The target is a LytTR family transcriptional regulator DNA-binding domain-containing protein from Brochothrix thermosphacta.

Target sequence: MVLTNQSQSIGYQIKDILYLTTSSGMKNTLLITTTYGEFFIDGKITQIKKKFELDGFYIGLKSYIINLSAIKSINHSIGFVYFQNDTILELNTPSARKLLNHFKNRGGV

Starting minibinder: MIYLGKGERERRRAYAAYARERMRRIRRLLRRFGPRGREALEALWAAYEDLLRRARGSAEELRERIERLDRRFRRVLREIAR

Co-folded model of the target and the binder:
Amino acid sequence: MVLTNQSQSIGYQIKDILYLTTSSGMKNTLLITTTYGEFFIDGKITQIKKKFELDGFYIGLKSYIINLSAIKSINHSIGFVYFQNDTILELNTPSARKLLNHFKNRGGV
Amino acid sequence: MIYLGKGERERRRAYAAYARERMRRIRRLLRRFGPRGREALEALWAAYEDLLRRARGSAEELRERIERLDRRFRRVLREIAR
């Protein structure tokens, strides 16, 4: 998958994506967090979930698509998801519990 | 932060919305963790707020300022998580 800005295209592999989320301040806009930084793209999260599920992303949360292979650990009591490059995503407790339960069932390392 | 295919005004709007969402995240953290990290989180909230109140210059300048604050925010999150 390729990200393109106004003056250049950025090639990346799906494994470099940590998570995607909706942007509450911008309609039909997603924020993609990668090992290279954050990117905004046009899109609706519901329209892309199935593509990401096929690549091992968790799609069970309304506003997030999370790369299970990029997770180092989950502390569900405080809702923190720790990624490989010191990135932390904080979820509410119910969402963190759902993610943790799925992560255990997949062997999510 | 890169917002593909958008002009200056839309990029500024996206970056401002991003900063406002960071401020909301900080408020949620303050409610959940009480005194842990309070001073650092309050300082960050104020810094994002001041950036939004005084947003001047190009979208690129706004992006750079936000990214500096985000580096501070990530450090504070790691300290809270310890």

All structures and binding changes here are computed predictions, not lab measurements.

We begin with I2L and L4N in the binder's N-terminal loop, where I2 hydrogen bonds backbone to backbone with target E38 and F40 and rests on F39, and L4 touches target N5. The pair is expected to hurt, so the starting design remains the parent, the one we mutate next. L2 keeps only the bond to target E38, and N4 just grazes target T4. Weaker pairing with the target's strand is the likely cost.

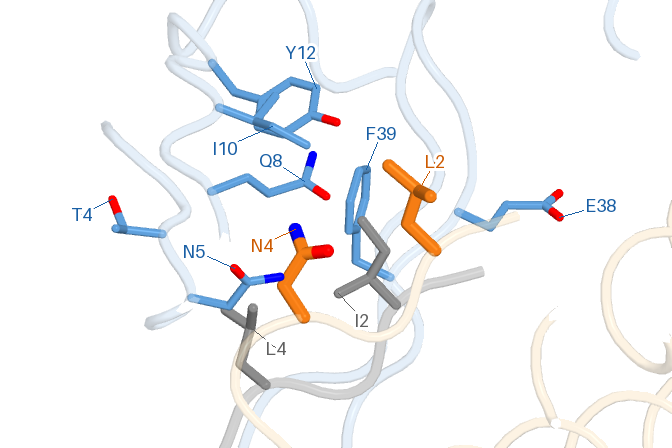
I2L and L4N are shown near target T4, N5, E38 and F39, with old side chains gray, new ones orange and target residues blue. Dashes in these pictures mark polar contacts in a single prediction; only those that persist from model to model count as bonds in the text.

The next step combines L4P, at the loop position touching target N5, with W45Y in helix 2, which has no stable target contact. This is expected to help, and both mutations join the parent. P4 still touches target N5, and binder M1 gains contact with target E38. Proline may steady the loop, though its effect can't be separated from that of W45Y.

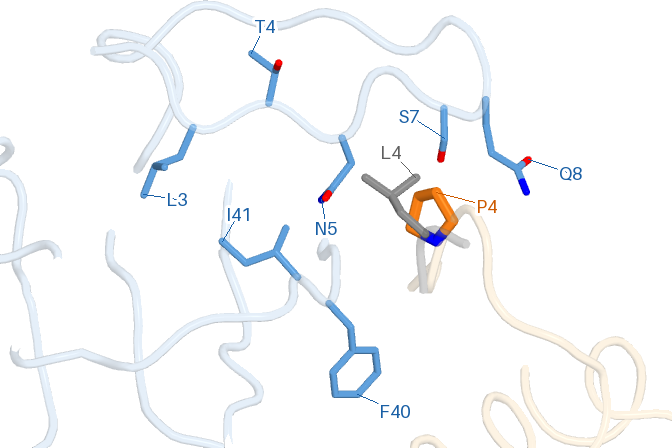
L4P appears beside target T4, N5 and F40.

Y3F and R24D follow. The binder's Y3 lies against target F40 and hydrogen bonds to target T29 and D42, while R24 in helix 1 bonds to target S24. The change is expected to hurt badly. F3 still meets target F40 and D24 still bonds to target S24, but the binder shifts, losing I2's backbone bonds and K6's salt bridge to target D42. The missing tyrosine hydroxyl may have held the loop in place, although the charge reversal could also matter.

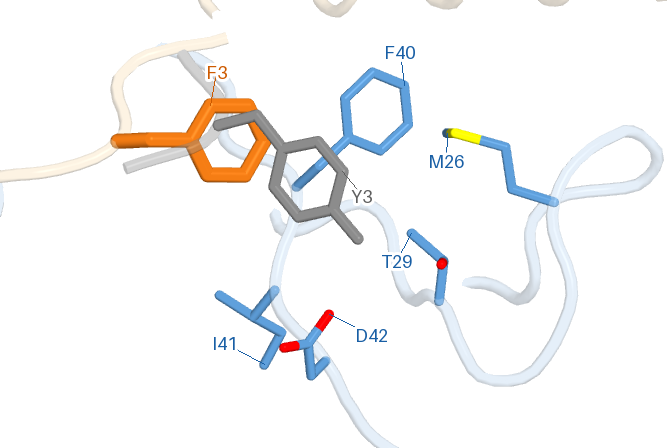
Y3F is drawn with target T29, F40 and D42.

L29 in helix 1 and I80 in helix 3 both lean on target F80, and this step tries L29Y and I80L. Together they are expected to hurt a great deal. Y29 lies against target E90 instead, and L80 only brushes target I78. Binder R28 and A81 gain polar contacts, which apparently can't replace the hydrophobic cover on target F80.

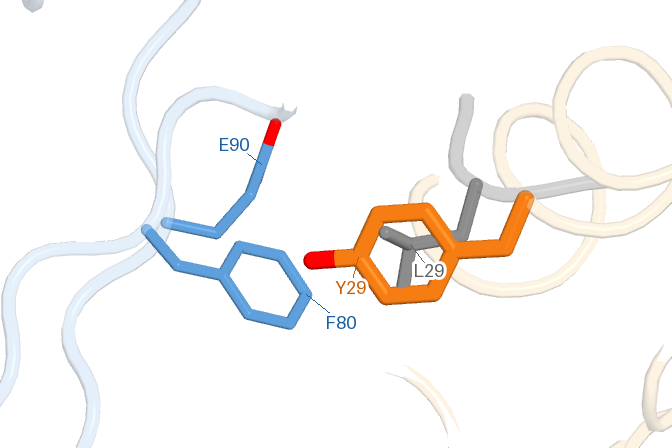
L29Y sits near target F80 and E90.

Next, L29F alone changes that same leucine beside target F80. It is expected to hurt. F29 reaches target F80 and E90, but binder R25 loses its salt bridge to E90, suggesting that the larger ring disturbs a useful charge pair.

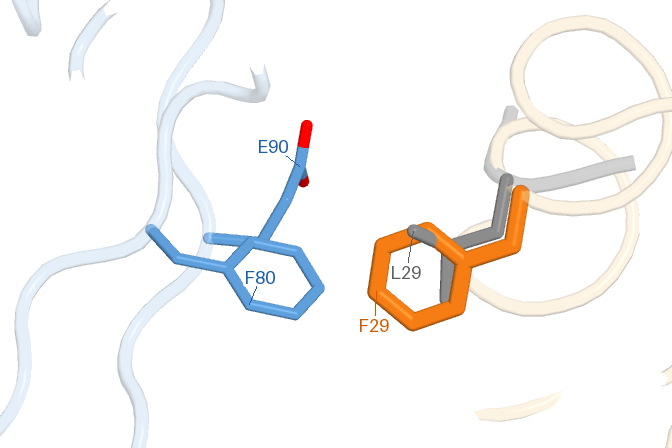
L29F is shown with target F80 and E90.

R74Q changes a helix 3 arginine that has no lasting contact with the target. The mutation is expected to help and is carried forward. Q74 nestles against target I88 and hydrogen bonds to its backbone, and binder R78 now touches I88 too. The shorter, neutral amide seems to suit this strand, outweighing lost packing between binder Y18 and target E38 and between binder L29 and target F80.

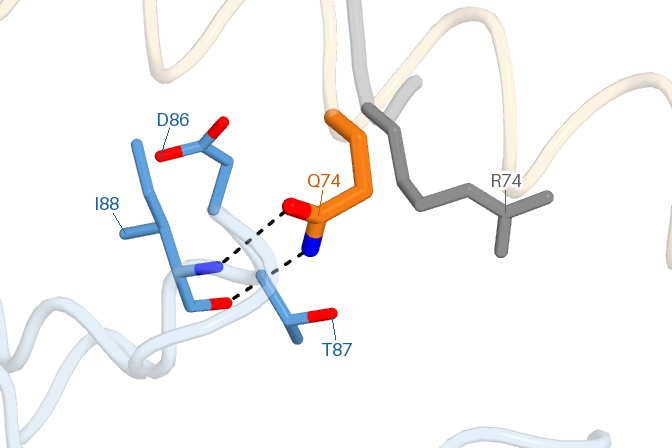
R74Q lies alongside target D86, T87 and I88.

Then come I2M, at the residue paired with target E38 and F40, and I80V, at a contact with target F80. They are expected to make little difference, so the parent stays. M2 preserves the backbone bonds and the packing on target F39, while V80 loses steady contact. The binder's I80 contact may be dispensable in this parent.

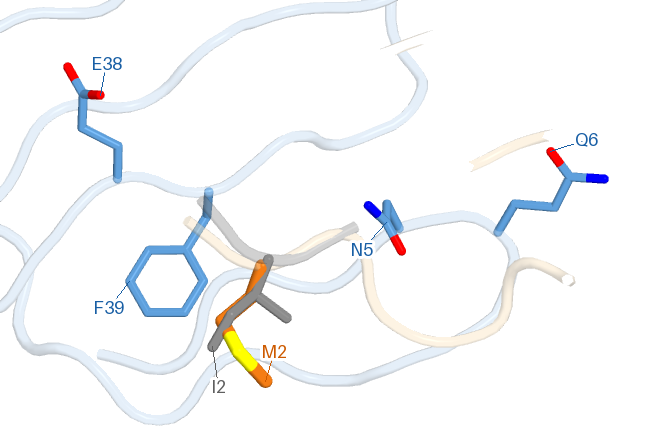
I2M appears with target N5, E38 and F39.

The following step joins Y3F with R13E, R25Y and L29F in helix 1. In the parent, Y3 contacts target F40 and D42, R13 touches target M26, R25 forms a salt bridge with target E90, and L29 rests on that same glutamate. The set is expected to hurt severely. F3 packs among target T29, F40 and I41 without the D42 bond, and E13 hardly reaches target M26. Y25 and F29 both touch target E90, but neither can pair with its charge. Trading polar bonds for aromatic packing probably contributes.

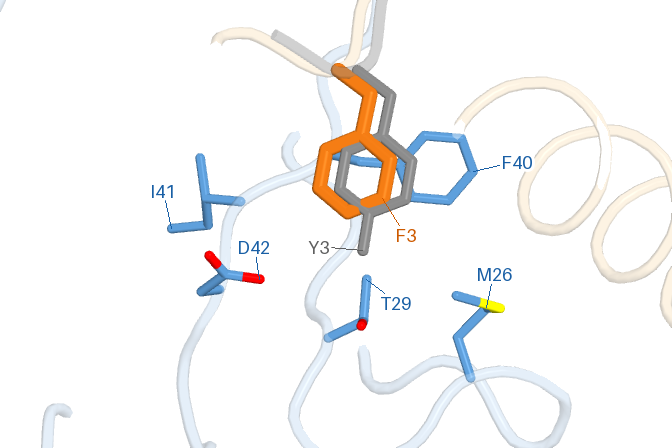
Y3F is pictured among target T29, F40, I41 and D42.

R75E reverses a charge on helix 3, at a position with no regular target partner. It is expected to neither help nor hurt, and is not kept. E75 finds no partner either, which likely explains the indifference.

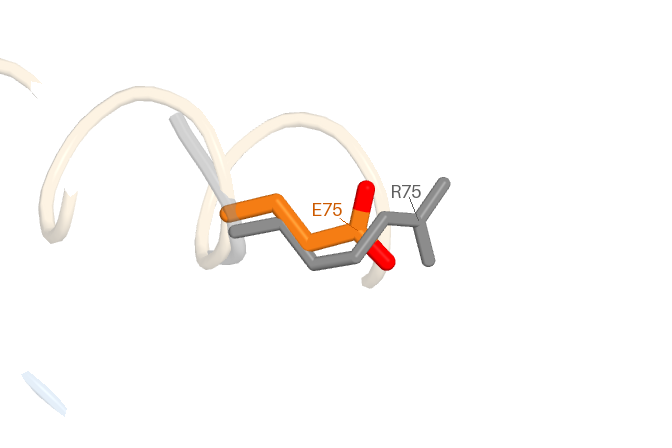
R75E is shown with no target residue close enough to draw.

A14S and L29N make two helix 1 positions polar, where A14 sits against target F40 and L29 against target E90. We can expect this to hurt. N29 adds a hydrogen bond to target E90, but S14 only skims target M26 and F40. Serine may suit that greasy patch less well than alanine, or the leucine may be missed.

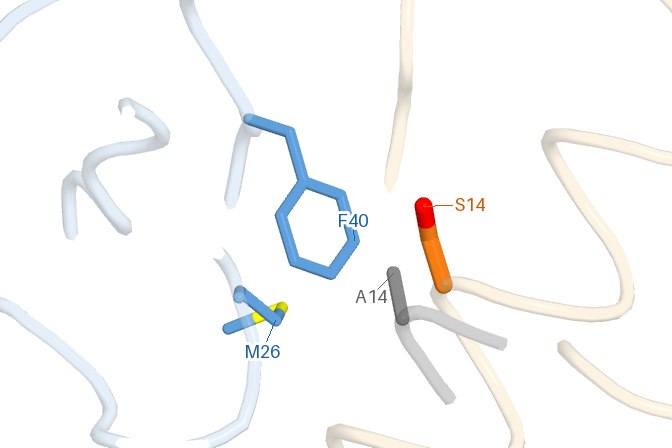
A14S faces target M26 and F40.

In helix 3, D70I removes a negative charge close to the similarly charged target E38, and R78A trims a side chain lying on target I88. The combination is expected to hurt greatly. I70 has no stable contact, A78 only faint ones, and the binder moves, breaking I2's backbone bond to target E38. Any relief from repulsion seems outweighed by the altered fit, and either mutation could be responsible.

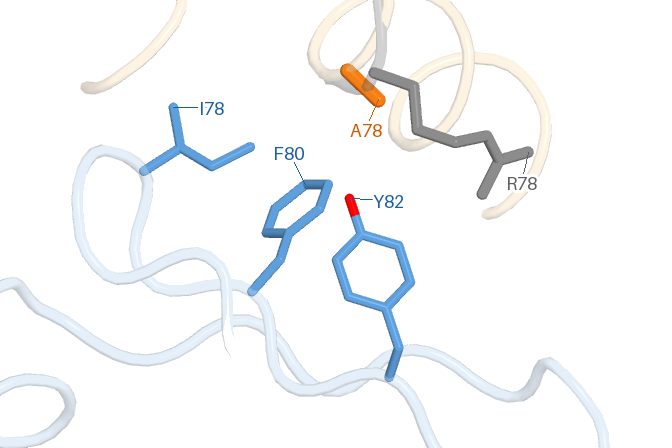
R78A is shown near target I78, F80 and Y82, with the old binder laid onto the new pose.

The next set is P4L, E10Y, R13Y and F73S. Binder R13 rests on target M26, while P4, E10 and F73 merely graze target F40, M26 and E90, respectively. Predicted binding is about the same, and the parent stands. L4 now lies along target L3, T4 and N5, and both tyrosines meet target M26. S73 makes no steady contact, and binder Y18 loses its hydrogen bond to target E38, so gains and losses may cancel.

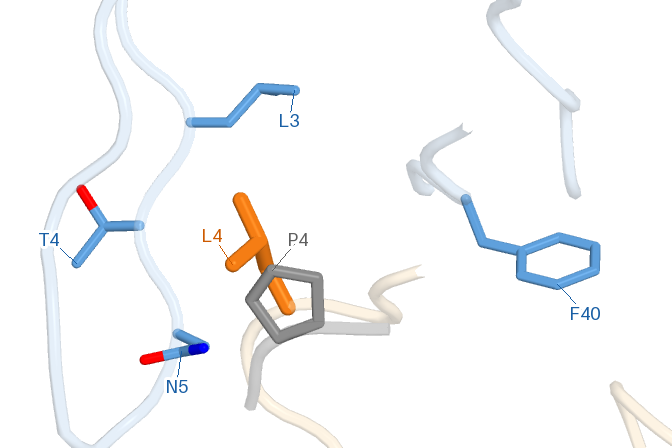
P4L appears beside target L3, T4, N5 and F40.

P4Q, F73H, Q74M and R78V arrive together. P4 and F73 lightly touch target F40 and E90, respectively, while Q74 and R78 hold target I88. These mutations are expected to hurt. M74 packs against target T87 and I88, but its side chain can't supply glutamine's hydrogen bond, and the other three new residues make little or no contact. A looser grip on that strand is a plausible cause.

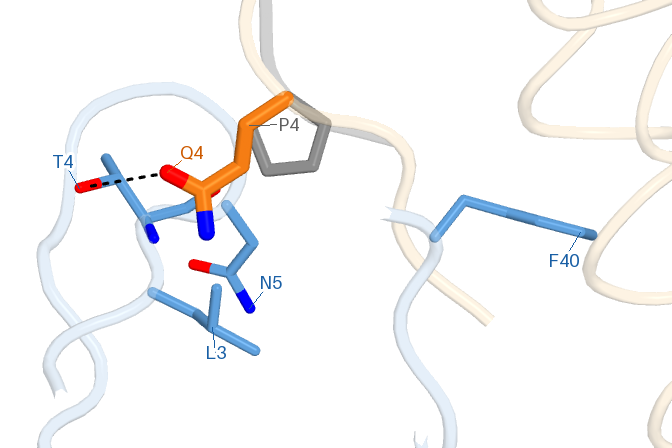
P4Q is drawn near target T4, N5 and F40.

R13V and R78L put hydrophobic side chains in place of the arginines touching target M26 and I88. The swap is expected to hurt. V13 loses target M26, and although L78 stays on target I88, binder Q74 moves its hydrogen bond to the backbone of target D86. Valine may be too short to reach, and the displaced bond may add to the cost.

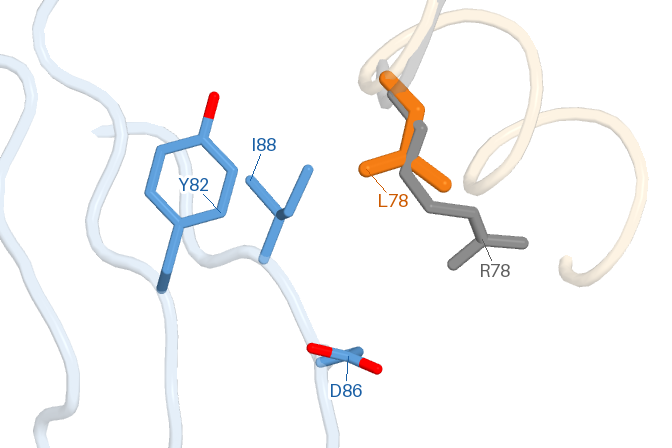
R78L sits among target Y82, D86 and I88.

Another step combines F33Y, Q74E, L77F and I80V. Binder F33, L77 and I80 gather around target F80, with F33 also on target I78, and both L77 and Q74 on target I88. This is expected to hurt sharply. The binder can't be placed on the target with confidence, so there are no reliable new contacts to explain why.

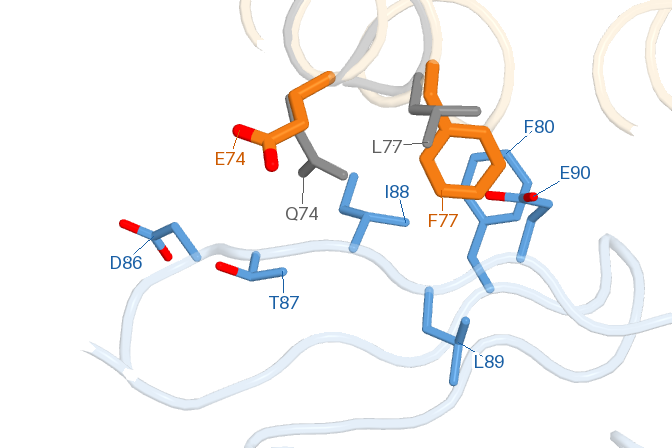
Q74E and L77F are shown near target F80, I88 and E90, with the variant laid onto the earlier design's pose.

M1R changes the binder's first residue, which lies across target E38 and F40. On its own, it is expected to hurt a lot. R1 touches target F39 and takes over the backbone bond to target F40, while binder I2 loses its backbone pairing and packing. The loop appears to slip out of register with the target strand.

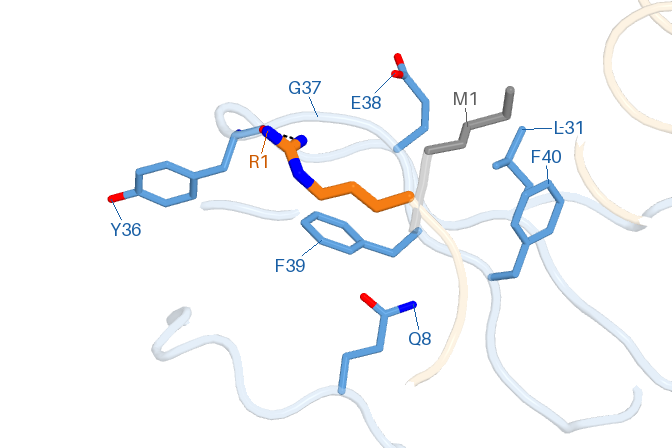
M1R is pictured with target E38, F39 and F40.

M1F revisits that contact with target E38 and F40, along with P4S, at a proline just brushing target F40. The two are expected to hurt. F1 keeps the packing and adds a backbone bond to target E38, but S4 has no stable contact, and binder Y3 and Y18 lose their hydrogen bonds to target D42 and E38. A bulkier tip or a floppier loop could be unsettling the tyrosines.

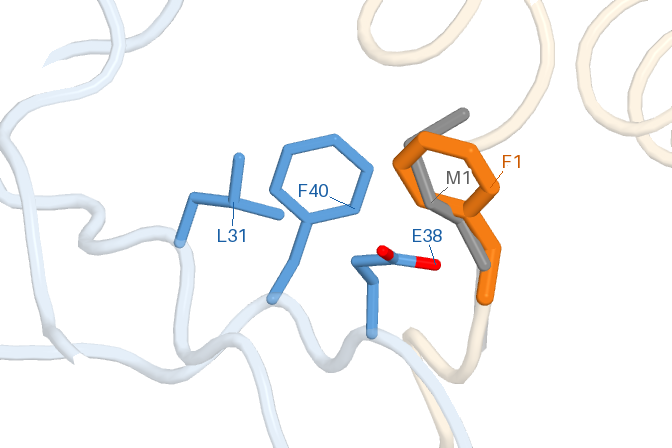
M1F appears beside target L31, E38 and F40.

Now E21Y and R24N alter the binder residues contacting target S24, while R78Q changes a contact with target I88 and A81E one with target F80 and Y82. Expect the group to hurt. Y21 meets target S23 and S24, and Q78 adds a bond to the backbone of target D86. However, N24 loses contact, E81 leaves the aromatic patch, and binder Y18 loses its packing on target L31 and its bond to target E38. Those losses probably outweigh the gains.

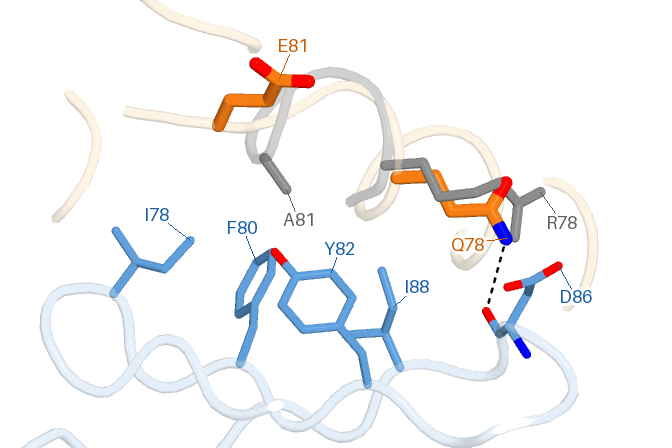
A81E and R78Q are drawn with target F80, Y82, D86 and I88.

E21D, A59S, F73K and R75E come next. E21 rests on target S24 and F73 grazes target E90, while A59 and R75 in helix 3 have no steady partners. The set is expected to help, and all four are kept. D21 stays on target S24, and S59 and E75 remain out of contact. K73 forms a salt bridge with target E90, where binder R25 and L77 also gain contacts. Better charge pairing there is a likely reason, though F73K was never tried alone.

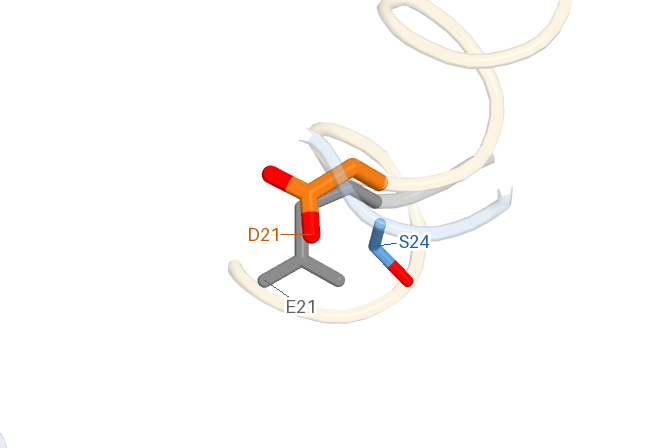
E21D is shown next to target S24.

That design is the best overall, carrying L4P, E21D, W45Y, A59S, F73K, R74Q and R75E. Together they are expected to help greatly relative to the start, and the interface is predicted with confidence.

Final minibinder: MIYPGKGERERRRAYAAYARDRMRRIRRLLRRFGPRGREALEALYAAYEDLLRRARGSSEELRERIERLDRRKQEVLREIAR

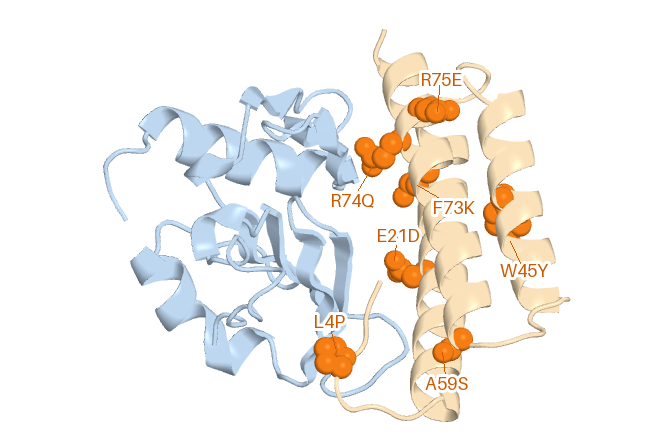
The whole final complex shows the target in pale blue and the binder in pale orange, with side chains that differ from the start as orange spheres.

For this target, the predictions favor a binder loop that pairs backbone to backbone with target E38 and F40. That means methionine at binder position 1, isoleucine or perhaps methionine at 2, and Y3 and K6 reaching target D42. From helix 1, they favor a small A14 and aromatic Y15 and Y18 against target F40, a long side chain at 13 on target M26, and R24 bonding to target S24.

Further along, they favor positive charges at binder 25 and 73 around target E90, and glutamine at 74 bonding to the backbone of target I88. Binder F33, L77 and A81 supply hydrophobic cover for target F80, and every variant replacing binder L29 fares worse. The changes to avoid are those that shift the loop's register, strip the tyrosine hydrogen bond at position 3, or trade the R25 salt bridge for aromatic bulk.